# Reshaping a nanobody against glycine cleavage system H protein

How does a binder grip a surface where greasy side chains lie among carboxylates? Burying the former can mean stripping water from the latter, a costly exchange unless polar partners are supplied. This site on the glycine cleavage system H protein from Acholeplasmataceae posed that problem for a nanobody. All structures and effects described here came from computational prediction, not measurement.

Target sequence: MKKFHKNHLWIKIEGNTAKVGLTSFKLADIGALNFLDLPEEGTRVLKDEGFGSYESTKTTGTFISPVSGVITKVNKDILDNPSSYDMMASEEAILELSDINLDEVNELLTEEEYEAYLENIEH

Starting nanobody: QVQLQESGGGLVQPGGSLRLSCAASGDFSSVKAVGWYRQAPGHQRELVAVKLSGLSASYTESVKGRFTISRDNARKMVYLQMNSLKPEDTAVYYCNARLSYLLSSSADKYDYWGQGTQVTVSS

This is the structural model for those sequences.
Amino acid sequence: MKKFHKNHLWIKIEGNTAKVGLTSFKLADIGALNFLDLPEEGTRVLKDEGFGSYESTKTTGTFISPVSGVITKVNKDILDNPSSYDMMASEEAILELSDINLDEVNELLTEEEYEAYLENIEH
Amino acid sequence: QVQLQESGGGLVQPGGSLRLSCAASGDFSSVKAVGWYRQAPGHQRELVAVKLSGLSASYTESVKGRFTISRDNARKMVYLQMNSLKPEDTAVYYCNARLSYLLSSSADKYDYWGQGTQVTVSS
Repeated sequence: MKKFHKNHLWIKIEGNTAKVGLTSFKLADIGALNFLDLPEEGTRVLKDEGFGSYESTKTTGTFISPVSGVITKVNKDILDNPSSYDMMASEEAILELSDINLDEVNELLTEEEYEAYLENIEH
Repeated sequence: QVQLQESGGGLVQPGGSLRLSCAASGDFSSVKAVGWYRQAPGHQRELVAVKLSGLSASYTESVKGRFTISRDNARKMVYLQMNSLKPEDTAVYYCNARLSYLLSSSADKYDYWGQGTQVTVSS
């Protein structure tokens, strides 16, 4: 099951585990990534709280967690080569979570709701 | 409601150039992303270049620096300029238009495709 957050993260949920990444819209909007700062595996993240940061050619920003859970894997290939994570690679996850709060998943956007949200914020 | 027709394919020597054109009819102003895909015999169709409206373009690694996608809204045209062509670029090239910024498989339901144009690079 795939869901979306207004901060432009996607989440793929399977049972009580999940993969998290940036949408193609976000990756196209920020330009080439220079740096990602993600927490270590084992770190607990909380819904709607900052957990990491990025720097791109255009801007800097903070990653906001779409759900509460525990980081079980960080995508080392992306951390080692951030510019490889562009809009064509948007299906790749930046991290994986376990022990996710399934009740929080209901507050996330469906694909159709996220697309409607994008229509409202674009020119 | 968007119809696409490619043109400009043909036979070219290695190192040569071609410019593919894609004429759109219908509601082109609603198109959020345009792209070019290619499919060689015995291979899966692969994304070559994509341009999100108002945002950056991205290219598969094997064509970076050689191919350029562009979009002309006034003429309802999408182009692929292909320089320094190699035999491995031989394929049928397809124009794609999306009503969505998302490049995921779920977003493909908003896709419109041309019929393709053959590019053959051989000595």

Numbering runs sequentially along each chain, without an antibody scheme. Initially, the binder's CDR2 lay against target Phe25, Ala28, Met87 and their neighbours, while CDR1 and CDR3 met the glutamate-rich stretch from Glu111 to Glu122. Each mutant was built on, and compared with, the incumbent, the best design so far. All substitutions were in the binder.

## Leu102→Tyr, Leu103→Met, Tyr110→Phe

Predicted binding worsened sharply with Leu102→Tyr, Leu103→Met and Tyr110→Phe. In CDR3, Leu102 had nestled against target Phe4, Glu111, Tyr114 and Glu115, and Leu103 against target Ser24 and Met87; Tyr110 had no lasting contact. The mutant could not be docked reliably. The leucines' sites may have required their compact shape.

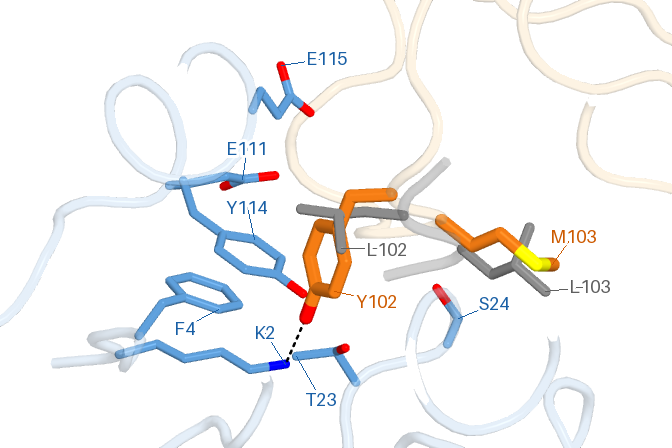
Leu102→Tyr and Leu103→Met near target Phe4, Ser24 and Tyr114, with old side chains gray, new ones orange and target residues blue. The close-ups each come from a single predicted structure, whose polar contacts are dashed; the text counts only contacts that most of the models share.

## Lys32→Met, Ala57→Val

The Lys32→Met, Ala57→Val mutant was scored as highly detrimental to predicted binding. Lys32 in CDR1 had formed salt bridges with target Glu119 and Glu122, whereas Ala57 in CDR2 only grazed target Met87. No dependable complex emerged. Methionine keeps much of lysine's length without its charge, making lost ion pairing a plausible cause.

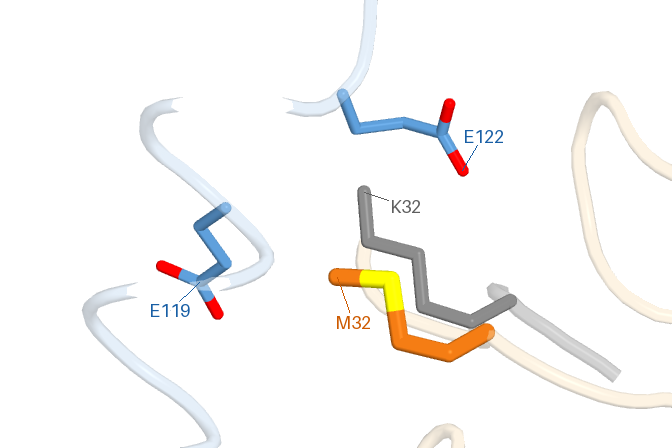
Lys32→Met beside target Glu119 and Glu122.

## Lys32→Ala, Ser56→Asp, Leu103→Tyr, Tyr110→Ser

Against the target, Lys32→Ala, Ser56→Asp, Leu103→Tyr and Tyr110→Ser made for a much worse predicted binder. The nanobody moved, and Ala32 offered no salt bridge. Asp56 traded a hydrogen bond to the target's Ala28 backbone for an ion pair with target Lys58. Tyr103 leaned on target Met88 instead of Met87, and position 110 stayed uninvolved. The new ion pair apparently could not offset the losses.

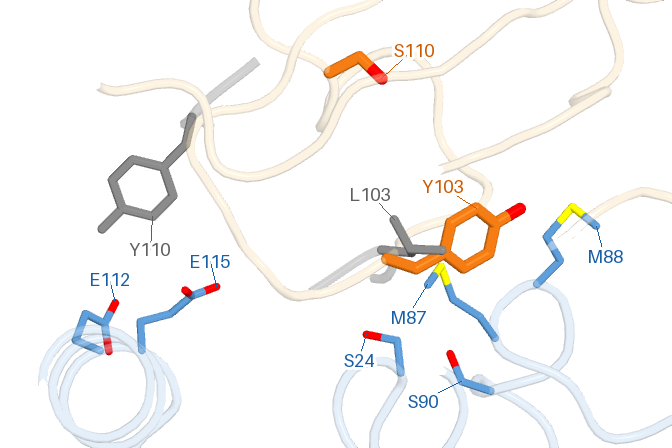
Leu103→Tyr and Tyr110→Ser with target Ser24, Met87, Met88 and Glu112.

## Tyr101→Ile, Ser104→Leu

With Tyr101→Ile and Ser104→Leu in CDR3, modelled binding worsened greatly. Tyr101 had rested against target Phe25 and Leu118 while hydrogen-bonding to Glu122; Ser104 was peripheral. The mutant's placement was uncertain. Isoleucine has neither a ring nor a hydroxyl, so it probably suited this mixed surface poorly.

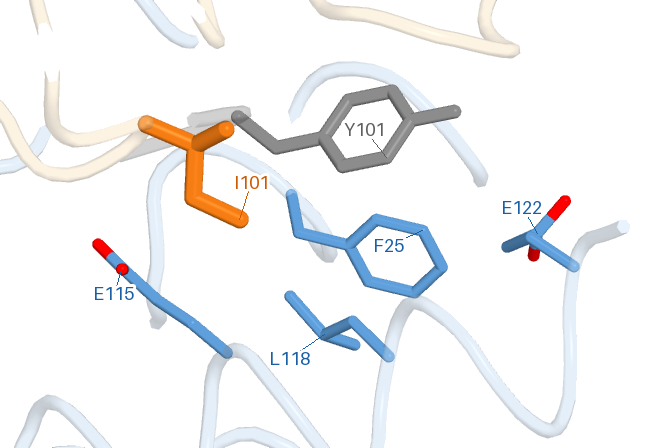
Tyr101→Ile among target Phe25, Glu115, Leu118 and Glu122.

## Leu52→Glu, Ser56→Ala

Pairing Leu52→Glu with Ser56→Ala in CDR2 proved very detrimental to predicted binding. Leu52 had covered target Ala28 and Met87, and alanine lacked the hydroxyl that Ser56 offered the Ala28 backbone. No convincing binding mode was found. Placing a carboxylate on a nonpolar patch was probably costly.

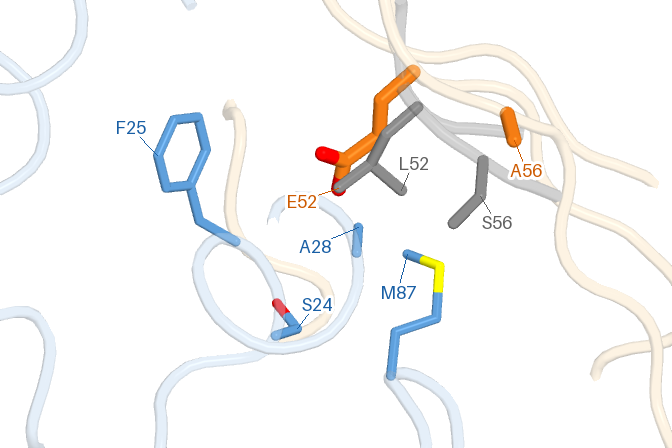
Leu52→Glu and Ser56→Ala near target Phe25, Ala28 and Met87.

## Lys32→Arg, Leu102→His, Ser104→Arg

Lys32→Arg, Leu102→His and Ser104→Arg yielded a worse predicted binder. Arg32 paired with target Glu119 but not Glu122. His102 hydrogen-bonded to target Glu115 but left Phe4, and Arg104 gained a salt bridge to target Glu111. The nanobody also repositioned, separating Leu52 from target Met87. The new polar bonds seemingly came at the expense of nonpolar fit, and the starting design remained the incumbent.

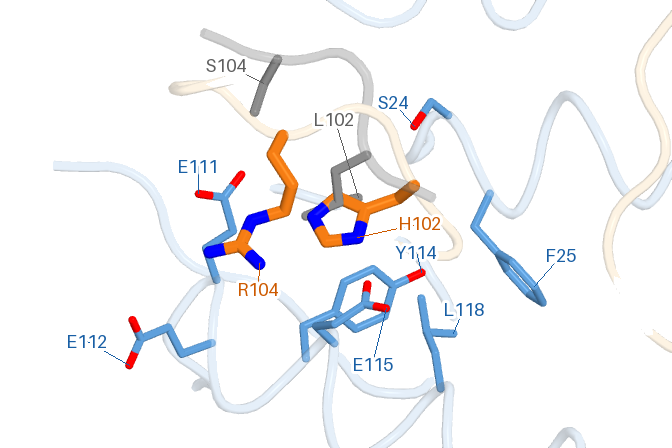
Leu102→His and Ser104→Arg near target Glu111, Tyr114 and Glu115.

## Leu55→Arg, Ser56→Arg, Arg98→Asn, Asp111→Asn

Predicted binding improved with Leu55→Arg, Ser56→Arg, Arg98→Asn and Asp111→Asn, and this mutant became the incumbent. In CDR2, Arg55 kept leucine's contacts with target Phe25, Ala28 and Asp29 and added salt bridges to Asp29 and Glu122. Arginine's hydrocarbon stem and charged tip can serve both kinds of surface, a likely though unisolated explanation. Arg56 gave up the Ala28 hydrogen bond and merely brushed target Thr57, while CDR3 positions 98 and 111 stayed off the interface. Binder Leu52 gained target Phe25, but Ser58 lost its hydrogen bond to target Asp86.

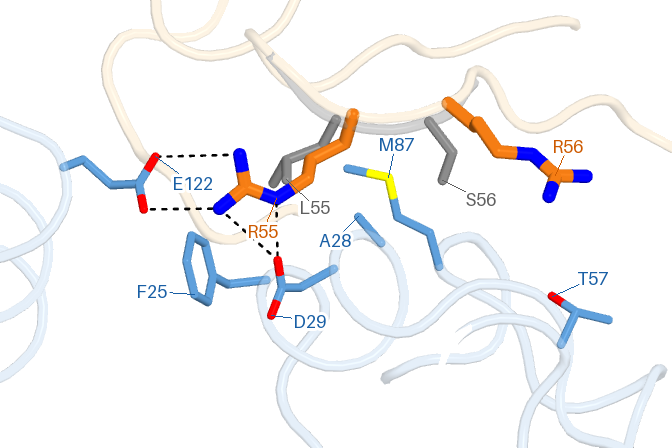
Leu55→Arg and Ser56→Arg with target Phe25, Asp29, Thr57 and Glu122.

## Arg55→Leu, Tyr59→Trp, Tyr101→Trp

The Arg55→Leu, Tyr59→Trp, Tyr101→Trp mutant was judged strongly detrimental to modelled binding. Restoring leucine removed the salt bridges at position 55, and Leu52 lost target Phe25 and Met87. Trp101 still covered target Phe25 and Leu118, and Trp59, like the tyrosine, just skimmed target Met88. The larger rings apparently did not compensate for the losses in CDR2.

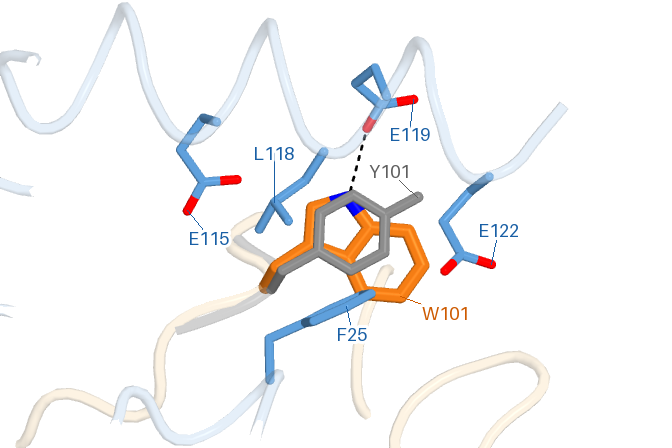
Tyr101→Trp among target Phe25, Leu118, Glu119 and Glu122.

## Leu52→Ile, Ser58→Met, Tyr110→Phe

Leu52→Ile, Ser58→Met and Tyr110→Phe made for a far worse predicted binder. Leu52 had sat against target Phe25, Ala28 and Met87, Ser58 against target Met88, and Tyr110 away from the interface. The model found no trustworthy arrangement. Isoleucine's earlier branch point or methionine's extra length may have spoiled a close fit.

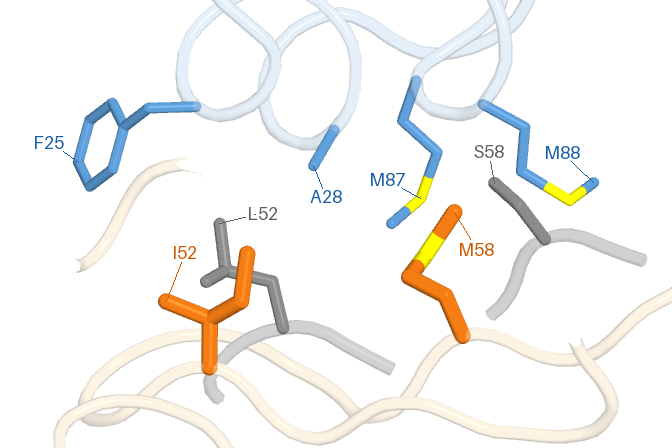
Leu52→Ile and Ser58→Met near target Phe25, Ala28, Met87 and Met88.

## Gly54→Pro, Ala57→Pro, Ala107→Ser

With Gly54→Pro, Ala57→Pro and Ala107→Ser, computed binding improved, and all were carried forward. None of these positions touched the target consistently before or after, although binder Tyr101 gained side-chain packing with target Glu115. The contacts did little to explain the result. Prolines restrict the backbone and may have held CDR2 in a useful shape.

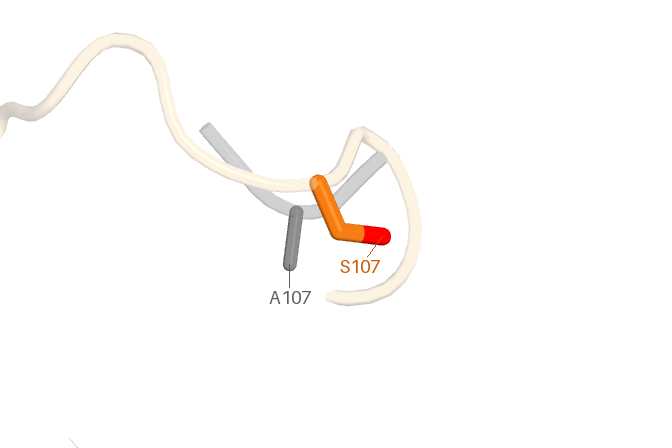
Ala107→Ser, with no target residue close enough to be drawn.

## Arg55→His, Tyr101→Asn

The verdict on Arg55→His with Tyr101→Asn was highly detrimental for predicted binding. His55 hydrogen-bonded to the target's Ala28 backbone but lost Phe25 and the salt bridges. Asn101 reached target Phe25, Leu118 and Glu122, yet no longer lay along Glu115 and Glu119. Both replacements were shorter and probably spanned too little of the site.

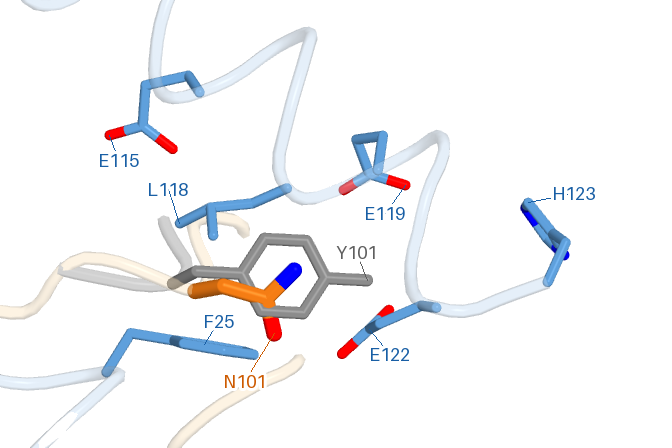
Tyr101→Asn near target Phe25, Leu118, Glu119 and Glu122.

## Leu52→Arg, Arg56→Leu, Leu102→Ile, Ser104→Asn

Against the target, Leu52→Arg, Arg56→Leu, Leu102→Ile and Ser104→Asn gave a much worse predicted binder. They put charge at Leu52's nonpolar site, removed the side chain that by then hydrogen-bonded to target Thr57, and altered the branching beside target Phe4 and Tyr114. Ser104 had been marginal. Without a credible complex, these effects could not be separated.

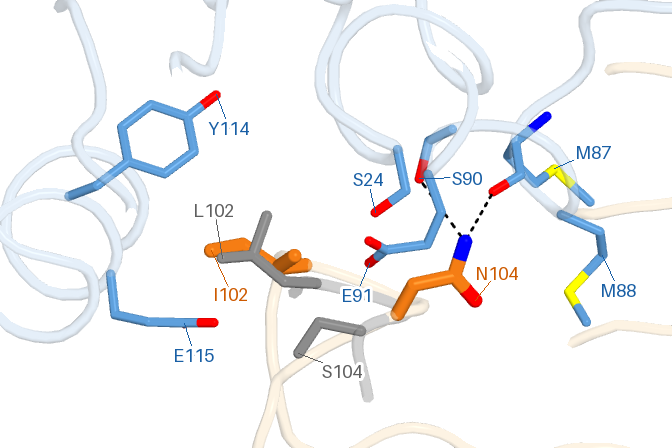
Leu102→Ile and Ser104→Asn near target Ser24, Glu91, Tyr114 and Glu115.

## Leu52→Trp, Arg55→Thr, Ser58→Met, Ser106→Tyr

Modelled binding worsened steeply with Leu52→Trp, Arg55→Thr, Ser58→Met and Ser106→Tyr. The docking was unreliable. Threonine could not reproduce Arg55's salt bridges, and the other substitutions added bulk where Leu52 and Ser58 had met the target's methionines and Ser106 had hydrogen-bonded to target Glu111. Crowding may have compounded the lost charge.

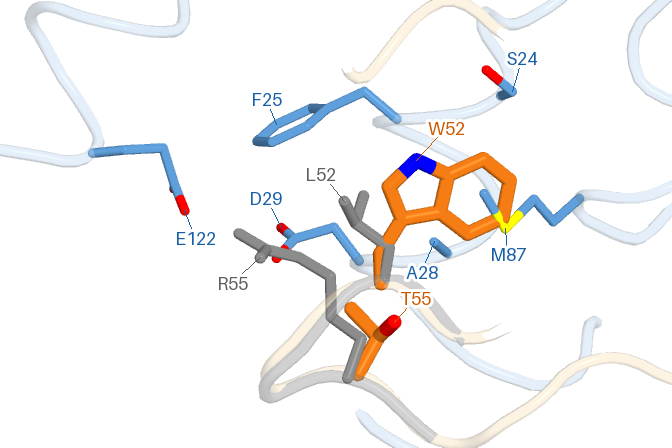
Leu52→Trp and Arg55→Thr, laid onto the earlier design's pose, near target Phe25, Asp29, Met87 and Glu122.

## Arg55→Ile, Leu99→Ile, Leu103→Phe

The Arg55→Ile, Leu99→Ile, Leu103→Phe mutant was scored as severely detrimental to predicted binding. Ile55 still touched target Phe25 and Asp29 but formed no salt bridges, and position 99 lost its faint contact with target Glu115. Phe103 spread across target Ser24, Met87 and Met88, while Leu52 lost Met87. The ring may have displaced existing packing.

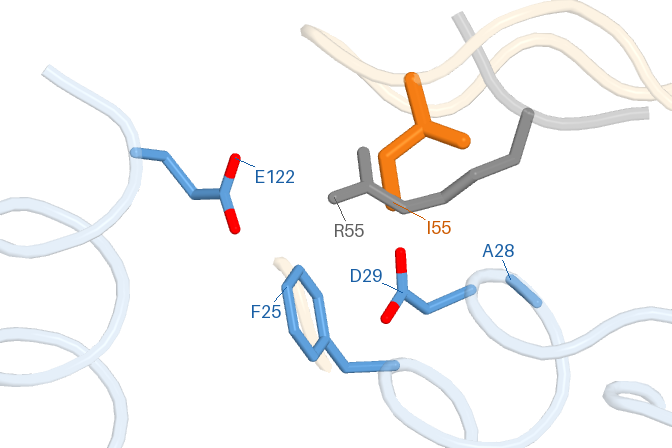
Arg55→Ile beside target Phe25, Ala28, Asp29 and Glu122.

## Ser58→Thr, Ser106→Thr

Ser58→Thr and Ser106→Thr made for a better predicted binder, which became the incumbent. Where Ser58 had met only target Met88, Thr58 fitted against Asp86, Met87 and Met88. Thr106 in CDR3 lost serine's hydrogen bond to target Glu111. The added methyl group at position 58 was thus the likelier benefit, though it was not tested alone.

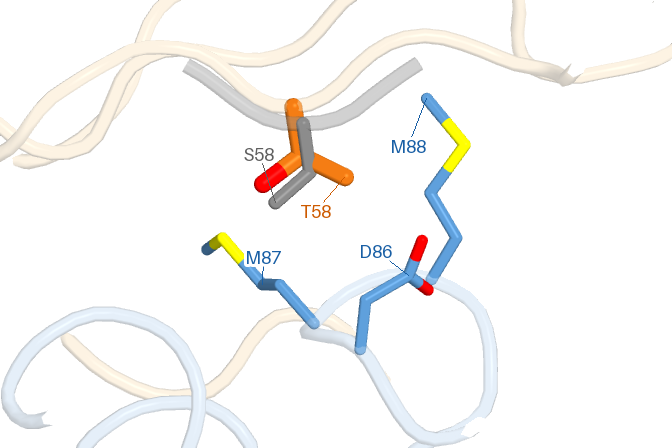
Ser58→Thr against target Asp86, Met87 and Met88.

## Thr58→Asp, Ser104→Gly

With Thr58→Asp and Ser104→Gly, predicted binding worsened. Asp58 kept threonine's neighbours and hydrogen-bonded to the target's Met87 backbone, but brought negative charge close to target Asp86. Binder Val50 and Leu52 lost target Met88 and Met87, respectively, while position 104 stayed peripheral. Repulsion and looser packing probably outweighed the new bond.

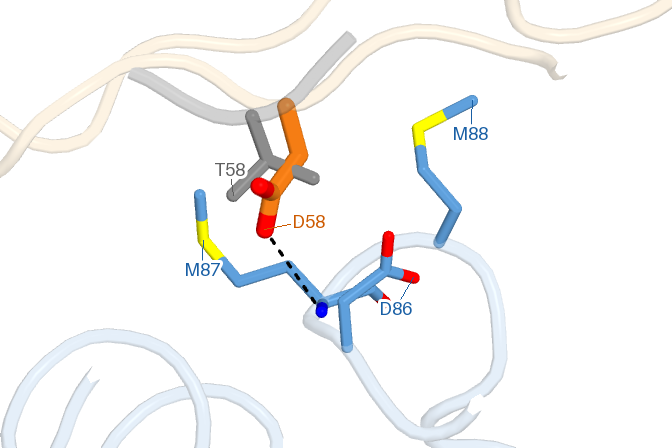
Thr58→Asp beside target Asp86, Met87 and Met88.

## Leu52→Arg, Thr58→Glu, Ser100→Tyr

The Leu52→Arg, Thr58→Glu, Ser100→Tyr combination was very detrimental to computed binding. No well-defined complex resulted. It introduced charge at Leu52's nonpolar site, an acid where Thr58 had met target Asp86, and a ring where Ser100 had hydrogen-bonded to target Glu115. Any of these could have contributed.

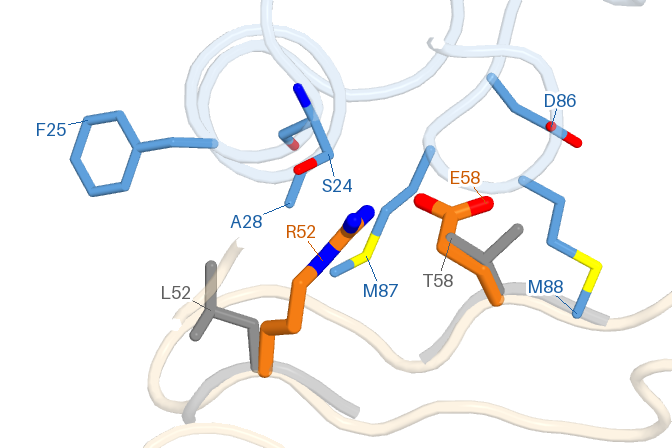
Leu52→Arg and Thr58→Glu, laid onto the earlier design's pose, near target Phe25, Asp86, Met87 and Met88.

## Leu52→Phe, Leu102→Arg, Leu103→Phe

Leu52→Phe, Leu102→Arg and Leu103→Phe produced a far worse predicted binder. The mutant could not be placed with confidence. Leu52 and Leu103 had shared target Met87, where paired rings may not have fitted. Arginine at position 102, despite nearby glutamates, probably matched target Phe4 and Tyr114 less well than leucine.

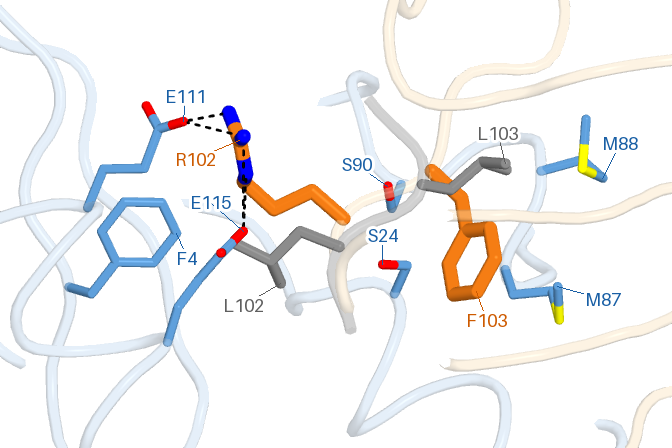
Leu102→Arg and Leu103→Phe near target Phe4, Ser24, Met87 and Glu111.

## The resulting nanobody

The best design carried Gly54→Pro, Leu55→Arg, Ser56→Arg, Ala57→Pro, Ser58→Thr, Arg98→Asn, Ser106→Thr, Ala107→Ser and Asp111→Asn. Its predicted binding was far better than that of the starting nanobody, and its interface was modelled with confidence.

Final nanobody: QVQLQESGGGLVQPGGSLRLSCAASGDFSSVKAVGWYRQAPGHQRELVAVKLSPRRPTYTESVKGRFTISRDNARKMVYLQMNSLKPEDTAVYYCNANLSYLLSSTSDKYNYWGQGTQVTVSS

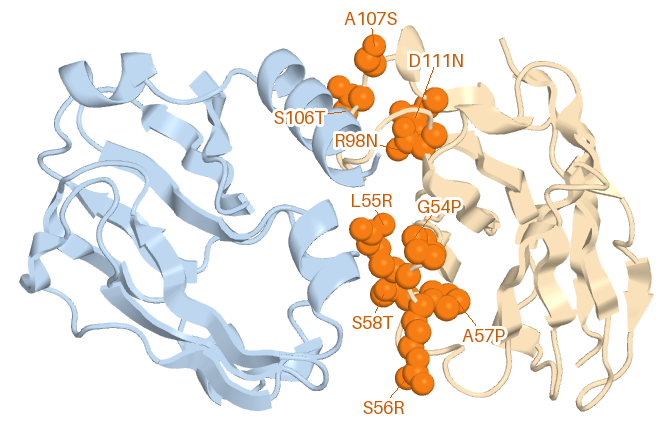
The final complex, with the target pale blue, the binder pale orange and side chains that differ from the start as orange spheres.

## What this target wants from a binder

Substitutions always came in groups, so each preference is an inference. The predictions favored leucine at binder position 52 against target Phe25, Ala28 and Met87, at 102 against Phe4 and Tyr114, and at 103 against Met87. Framework Leu47 and CDR2 Val50 covered target Met88.

Where nonpolar and acidic surfaces met, the predictions favored side chains that served both: Arg55 across target Phe25 to Asp29 and Glu122, and Tyr101 across Phe25 and Leu118 to Glu119. They also favored Lys32 opposite target Glu119, a small hydroxyl-bearing residue at 100 for Glu115, and compact, neutral threonine at 58. Prolines at 54 and 57 may have supported CDR2.

They argued against removing the charge at binder positions 32 or 55, replacing Tyr101, putting an acid or a long side chain at 58, or exchanging the leucines at 52, 102 and 103, even for other hydrophobic residues. Above all, they favored adding charge pairs only where the nonpolar fit survived.